The surface that this binder covered on phosphoglycerate mutase, the 2,3-diphosphoglycerate-dependent form from Bacillaceae, was built from helices and loops. It combined a patch of aromatic and other nonpolar side chains with charged and polar groups. The binder was a helical minibinder of 70 residues. All structures and effects on binding described here were computed, not measured, and may be mistaken.

Target sequence: MVSRLALTFIRHGMTKENEEKRYIGFSDVPLLEQEVVRLRNVSAACSPDFVVTSDLWRCRQTCRLLFAETIPVYERSAWREINFGDWEGKTYAELKEVEEYRKWLDSPFTVAPPNGEHYREFQARIEKALTETIALAKRRLAAHVVIVTHGGPIRYVLERYAPMEKPFWEWTVPFGGGFTLVSERWEERVRCISLSEVRFKESENGSWSTTN

Starting binder sequence: MTYEEVVEYFARSGGLSGAEARIGARGVLEVVRVKLGMSREEFRRFLEEAPLEEIRRLYARVLAEVFEES

The predicted pose of the binder on its target:
Amino acid sequence: MVSRLALTFIRHGMTKENEEKRYIGFSDVPLLEQEVVRLRNVSAACSPDFVVTSDLWRCRQTCRLLFAETIPVYERSAWREINFGDWEGKTYAELKEVEEYRKWLDSPFTVAPPNGEHYREFQARIEKALTETIALAKRRLAAHVVIVTHGGPIRYVLERYAPMEKPFWEWTVPFGGGFTLVSERWEERVRCISLSEVRFKESENGSWSTTN
Amino acid sequence: MTYEEVVEYFARSGGLSGAEARIGARGVLEVVRVKLGMSREEFRRFLEEAPLEEIRRLYARVLAEVFEES
């Protein structure tokens, strides 16, 4: 049976490491305290059939803050950010004179961070995560699933599945926001029929408003 | 170097299939162009005149910034 499925990809909220421009992949770090306050004051823009979240704390926190406790949640380590290995917790300024780091930046698709993931391993992991999420959506007869994940996974999914061709590097993914992709043909590994940006609306006692 | 020669330079170092590698390299170069505030014509001229080491530095900075935001 061909059915339409909307997948909404949400990037976790901001962490201290993001603010400091530090690499964070598998490092398990929390949201900034002010980000927790901000996201707690956001009204959910949607009520999905269920949520799948990366198992890292920043994603789990974001999921808990954005979606009602009554919505089922599944944690999946396959939705983690790329593992930056030895670069975890470091900045460009701290690494720029390190020969191994320079070699990685020259060829990030063929050179892995020491003790990290090759980009192709990351791609394969995300493709498997997506396949499993789609299969779960079919078993649950879901029409709309939210995936709370990281910047890298979302950029990859958009590069591969957005209706238009736009490279990984050109996508910009807002903290605590993301994109909805809709398709009737997810299992065919073809581009989706639509893309829309997702931003959540601030509640009335917030100091700002979110617009679509 | 011409725009296409620069694309091929980075695509060969990228490790993806030929078509995907070129798409990736074009994407990074587009971000470089936007960050420099150049039109596409200005950027083509810049690439023809700039030393390769400067082009490599700008390219690497875009990659670093994307990964830092992950």

The binder's fourth helix laid Leu63, Val66 and Phe67 against the nonpolar patch, which included target Leu105, Pro108 and Trp169. Its second helix met target Trp169 and Glu170, and its first reached target Asp106 and Ser107. Each trial was made on the working design, the best sequence up to that point.

## Trial 1: Lys35 to Ser and Glu68 to Lys

Binder Lys35, which had no steady target contact, became Ser, and Glu68, which rested against target Tyr23, became Lys. Set against the working design, the variant was predicted to be far inferior in binding and was dropped. It could not be placed reliably on the target. Reversing a charge near target Lys21 may have caused repulsion, but neither edit was tested alone.

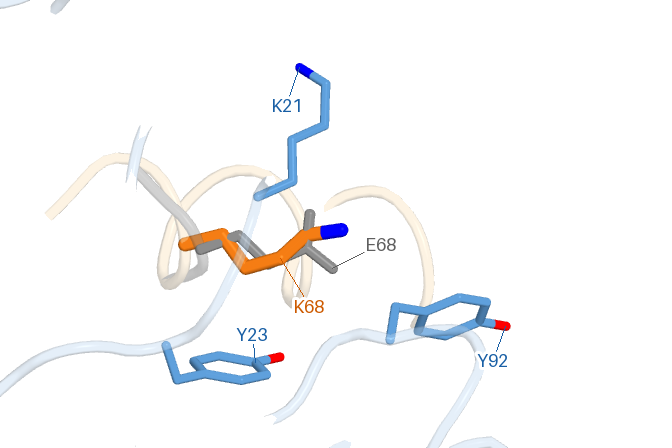
Binder Glu68 to Lys, with the old side chain in gray, the new one in orange, and target Lys21, Tyr23 and Tyr92 in blue. The close-ups each come from a single predicted structure, whose polar contacts are dashed; some don't hold up in repeat predictions, and the text doesn't count them.

## Trial 2: Ile23 to Glu and Phe67 to Trp

Glu replaced binder Ile23, which grazed target Pro167, and Trp replaced Phe67, which sat among target Tyr23, Phe84, Trp104, Pro108 and Trp169. Bearing both substitutions, the binder was predicted to bind with about the same strength, and neither was kept. Glu23 also only grazed the proline. The larger ring at 67 gained target Ile82 and Phe168 but lost Pro108, suggesting that this pocket could accommodate either aromatic residue.

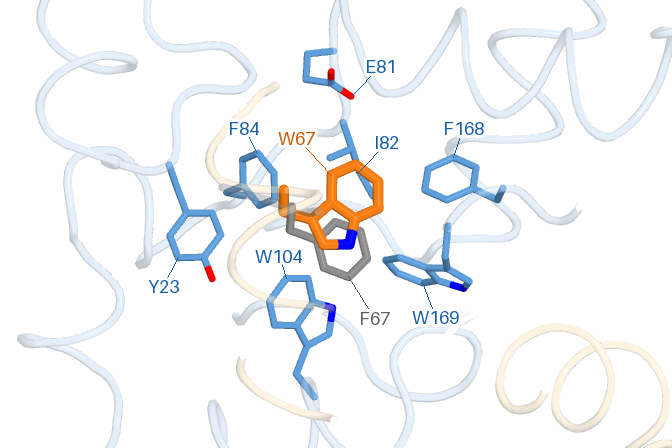
Binder Phe67 to Trp among target Tyr23, Ile82, Phe84, Trp104, Phe168 and Trp169.

## Trial 3: Ala64 to Leu

Binder Ala64, in the fourth helix, lay against target Tyr92 and Leu105. Ala64 to Leu yielded a binder expected to grip less firmly than the working design, so Ala stayed. No dependable bound structure emerged, though the larger side chain may have lacked room.

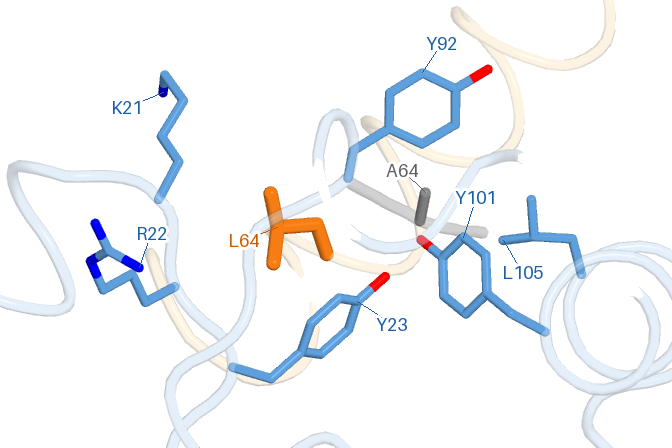
Binder Ala64 to Leu, with target Tyr92, Tyr101 and Leu105.

## Trial 4: Glu68 to Gly

This edit removed the binder side chain at 68 that leaned on target Tyr23. Compared with the working design, the variant showed inferior computed binding and was set aside. Its position on the target was uncertain. Glycine makes a backbone more flexible and may have frayed the end of the fourth helix.

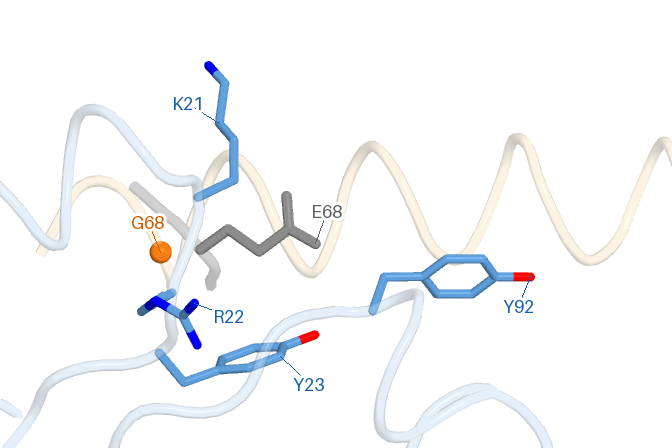
Binder Glu68 to Gly, with target Lys21, Arg22, Tyr23 and Tyr92.

## Trial 5: Glu69 to Lys

Binder Glu69 formed a salt bridge with target Arg155 and a backbone hydrogen bond to target Arg11. With Lys in its place, the binder was predicted to bind less strongly, and Glu was retained. The new contacts could not be assigned, but a positive charge facing arginine probably turned attraction into repulsion.

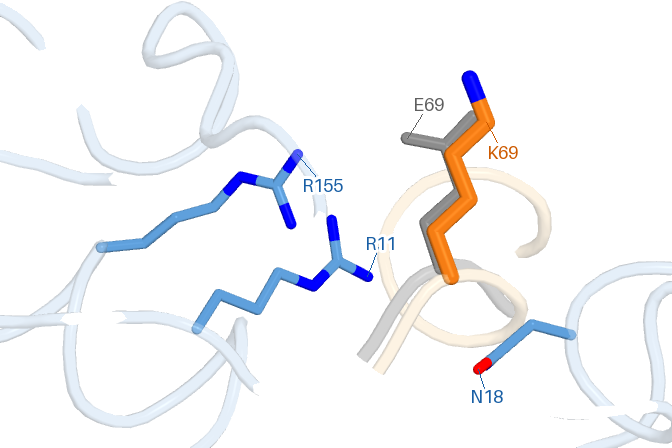
Binder Glu69 to Lys, with target Arg11, Asn18 and Arg155.

## Trial 6: Ser70 to Pro

The binder's terminal Ser70 hydrogen-bonded to target Glu81 and nestled against both it and Phe84. Ser70 to Pro gave a far weaker modelled grip and was rejected. No reliable bound arrangement was found. Proline lacks serine's hydroxyl and backbone NH and also restricts the chain's shape, any of which could have spoiled the fit.

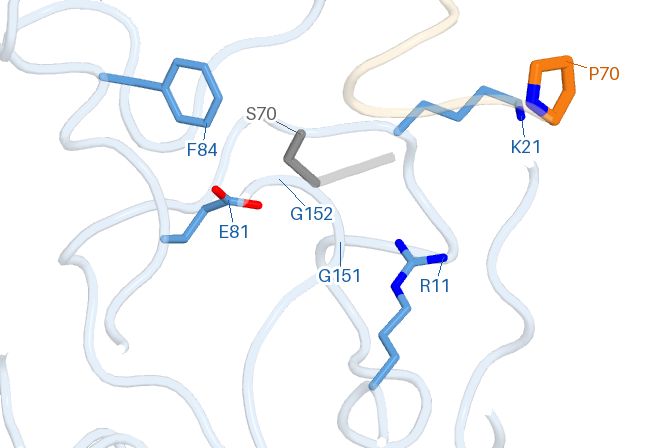
Binder Ser70 to Pro, with the variant laid onto the earlier design's pose near target Arg11, Glu81 and Phe84.

## Trial 7: Glu53 to Ala

Binder Glu53, earlier in the fourth helix, only brushed target Arg102. The Ala variant was essentially indistinguishable from the working design in predicted binding and was not adopted. Ala53 made no lasting contact, and binder Ala60 lost touch with target Leu105. The glutamate had apparently contributed little.

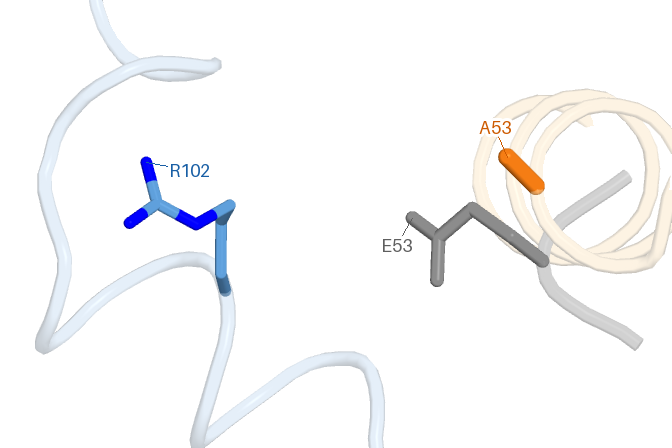
Binder Glu53 to Ala, with target Arg102.

## Trial 8: Ile23 to Tyr

Binder Ile23, in the second helix, scarcely reached target Pro167. Bearing Tyr there, the binder was predicted to bind more strongly and became the working design. The tyrosine lay against target Glu159, Lys166 and Pro167 and hydrogen-bonded to the backbone of Lys166. Elsewhere, binder Glu20 gained a salt bridge to target Arg120, while binder Val66 lost target Phe168. A long ring with a polar tip probably bridged a gap that Ile and Glu had left open.

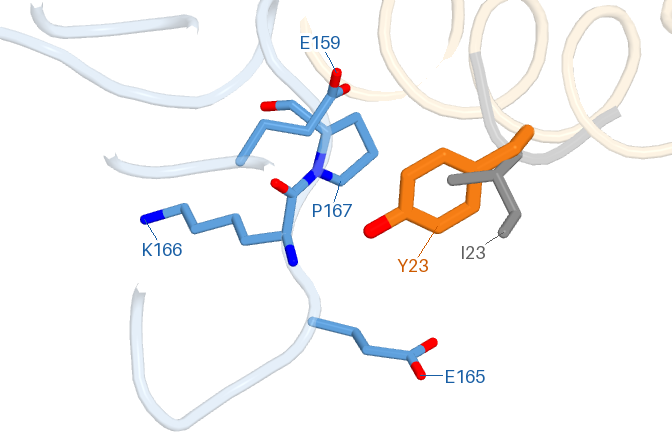
Binder Ile23 to Tyr, with target Glu159, Lys166 and Pro167.

## Trial 9: Leu63 to Val

Binder Leu63 pressed against target Leu105, Pro108 and Trp169. Leu63 to Val yielded a binder expected to grip far more firmly, and the edit was carried forward. Valine kept the same partners, while binder Phe10, Val31 and Phe67 gained contacts with target Asp106, Trp169 and Phe168, respectively. The shorter side chain may have let the surrounding surfaces settle together without giving up its own nonpolar packing.

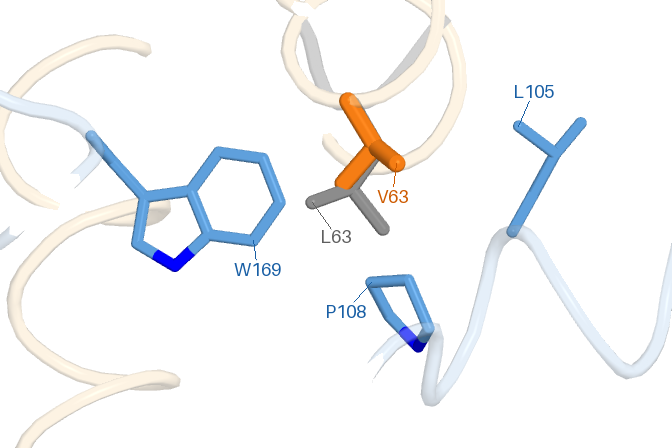
Binder Leu63 to Val, with target Leu105, Pro108 and Trp169.

## Trial 10: Leu16 to Ala and Glu68 to Ala

Ala replaced both binder Leu16, a loop residue then touching target Phe109, Thr110 and Arg120, and binder Glu68, then against target Lys21 and Tyr23. Set beside the working design, the variant was about equal in computed binding and was not kept. Ala16 had no steady contact, whereas Ala68 retained its partners. Binder Val63 gained target Trp104, but binder Arg61 and Ser70 lost target Tyr92 and Phe84, respectively. Unless the edits offset each other, position 68 did not need a negative charge, and alanine may have supported the helix as glycine had not.

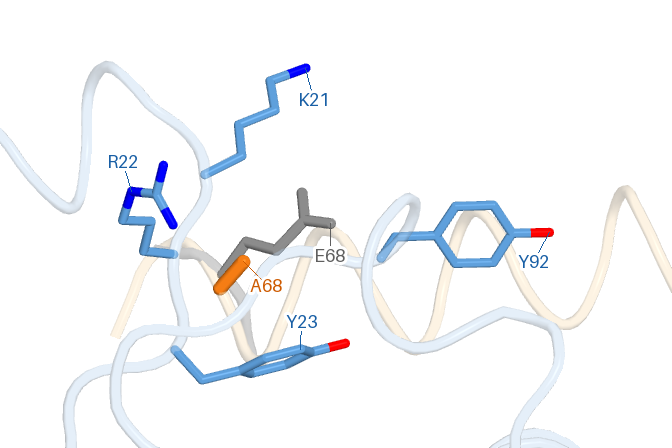
Binder Glu68 to Ala, with target Lys21, Arg22, Tyr23 and Tyr92.

## Trial 11: Gly14 to Ser and Gly24 to Asn

Binder Gly14, in the first helix and in slight contact with target Thr110, became Ser. Binder Gly24, whose backbone hydrogen-bonded to target Trp169, became Asn. With these substitutions the binder was predicted to bind more strongly, and both entered the working design.

The Ser14 backbone hydrogen-bonded to target Thr110, while Asn24 met target Phe109 and hydrogen-bonded to Trp169. Binder Ser13 regained its bond to target Ser107, and binder Val66 its contact with target Phe168. In exchange, binder Phe10 and Arg56 lost target Asp106, and binder Tyr23 lost target Glu159. Better hydrogen bonding and packing may explain the gain, but the credit could not be divided between the edits.

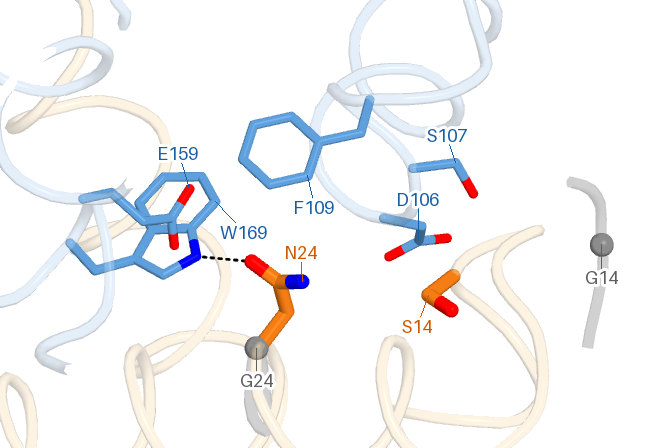
Binder Gly14 to Ser and Gly24 to Asn, with the old binder laid onto the new pose near target Ser107, Phe109 and Trp169.

## Trial 12: Gly27 to Tyr

Binder Gly27, in the second helix, skimmed target Pro167, Trp169 and Glu170. Gly27 to Tyr produced a far less firm predicted grip and was discarded. The ring lay against target Trp169 and Glu170, and the fourth helix gained contacts, including salt bridges to target Arg102 and Asp106. However, binder Tyr23 lost its hydrogen bond to target Lys166, and binder Leu16 and Asn24 lost target Thr110 and Phe109, respectively. The added bulk probably levered the second helix out of its close fit.

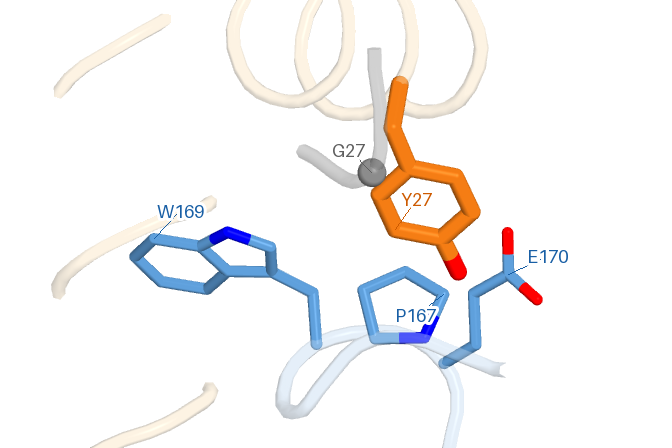
Binder Gly27 to Tyr, with target Pro167, Trp169 and Glu170.

## Trial 13: Arg26 to Gly

Binder Arg26 made only glancing contact with target Glu170. The Gly variant roughly matched the working design in modelled binding, and Arg remained. The contact stayed marginal, suggesting that this side chain did little at the interface.

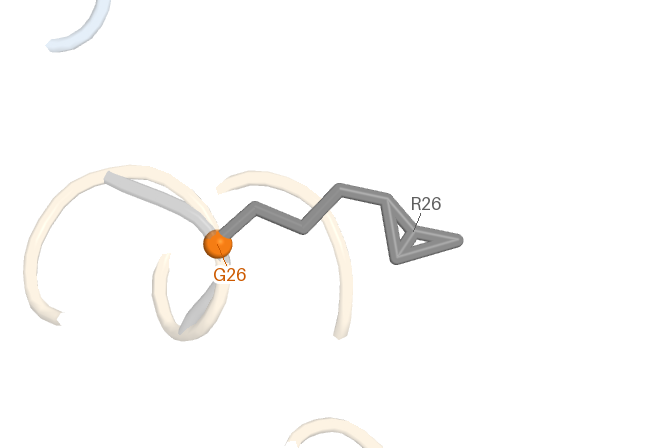
Binder Arg26 to Gly, with no target residue near enough to be drawn.

## Trial 14: Gly15 to Asn and Asn24 to Val

Binder Gly15, a loop residue lightly touching target Ser107 and Thr110, became Asn. Binder Asn24, the partner of target Phe109 and Trp169, became Val. Carrying both edits, the binder was expected to bind less strongly, and neither was kept.

Asn15 rested on target Thr110, and Val24 touched Phe109 and Trp169 without a hydrogen bond. Binder Ser14 and Tyr23 also lost their hydrogen bonds, and Leu16 left target Phe109, although binder Arg56 regained its salt bridge. The missing hydrogen bonds were a plausible cause, but either edit could have been responsible.

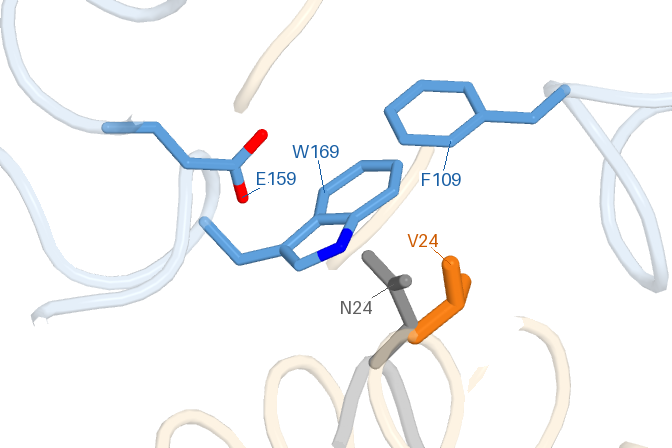
Binder Asn24 to Val, with target Phe109, Glu159 and Trp169.

## Trial 15: Tyr23 to Val and Val63 to Ile

Val replaced binder Tyr23, which engaged target Lys166 and Pro167, and Ile replaced binder Val63, which sat against target Leu105, Pro108 and Trp169. The edits yielded a binder computed to grip less firmly and were dropped. Val23 hardly reached the proline, while Ile63 kept valine's partners. Losing the tyrosine's contacts was the simplest explanation, though extra bulk at 63 may also have mattered.

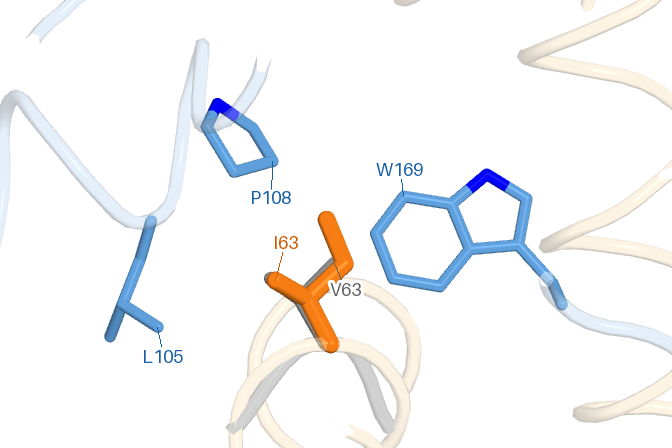
Binder Val63 to Ile, with target Leu105, Pro108 and Trp169.

## Trial 16: Ser14 to Asn and Leu16 to Phe

Binder Ser14, bonded through its backbone to target Thr110, became Asn, and Leu16, against target Phe109 and Thr110, became Phe. The variant's predicted binding was inferior to that of the working design, which was retained. Asn14 merely brushed target Thr110, and Phe16 found no steady partner. Binder Ser13 and Val66 lost target Ser107 and Phe168, respectively, while the fourth helix gained contacts with target Trp104 and Asp106. Since Ala16 had been tolerated, displacement by one or both larger side chains seemed a likelier cause than the loss of leucine's packing.

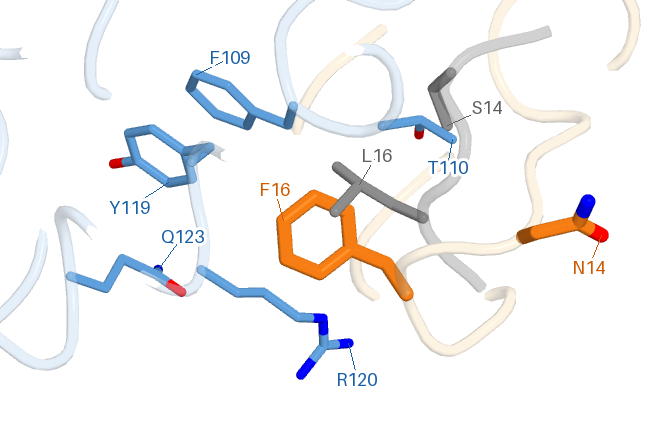
Binder Leu16 to Phe and Ser14 to Asn, with the old binder laid onto the new pose near target Phe109, Thr110 and Arg120.

## The design and its target

The best design overall carried Gly14 to Ser, Ile23 to Tyr, Gly24 to Asn and Leu63 to Val. Its predicted binding was far better than that of the start, and its interface was modelled with confidence.

Final binder sequence: MTYEEVVEYFARSSGLSGAEARYNARGVLEVVRVKLGMSREEFRRFLEEAPLEEIRRLYARVVAEVFEES

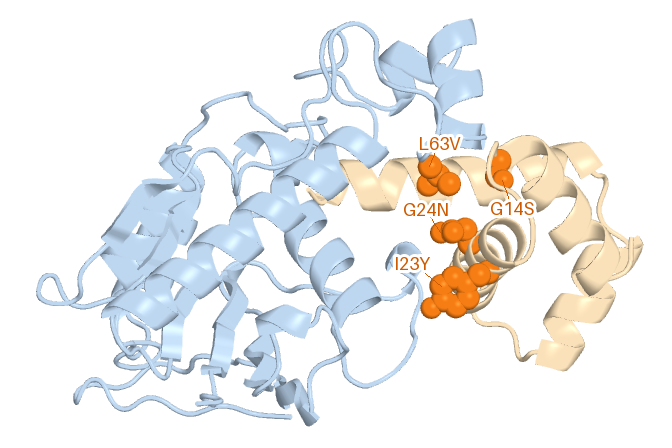
The whole final complex, with the target in pale blue, the binder in pale orange, and side chains that differ from the start as orange spheres.

The predictions favored a nonpolar face on the binder's fourth helix, with a compact Val at 63 against target Leu105, Pro108 and Trp169, a small Ala at 64, and an aromatic ring at 67. At the chain's end they favored Glu69 opposite target Arg155 and Ser70 beside target Glu81. On the second helix, the preferred residues both packed and hydrogen-bonded: Tyr23 at target Lys166 and Pro167, and Asn24 at target Phe109 and Trp169, although the benefit of Asn24 was seen only together with binder Ser14. Binder positions 26 and 53 appeared tolerant.

The predictions argued against bulk at binder positions 27 and 64, Gly at 68, Lys at 69 and Pro at 70. Less certainly, because the edits came in pairs, they also disfavored Lys at 68 and larger side chains at 14 to 16.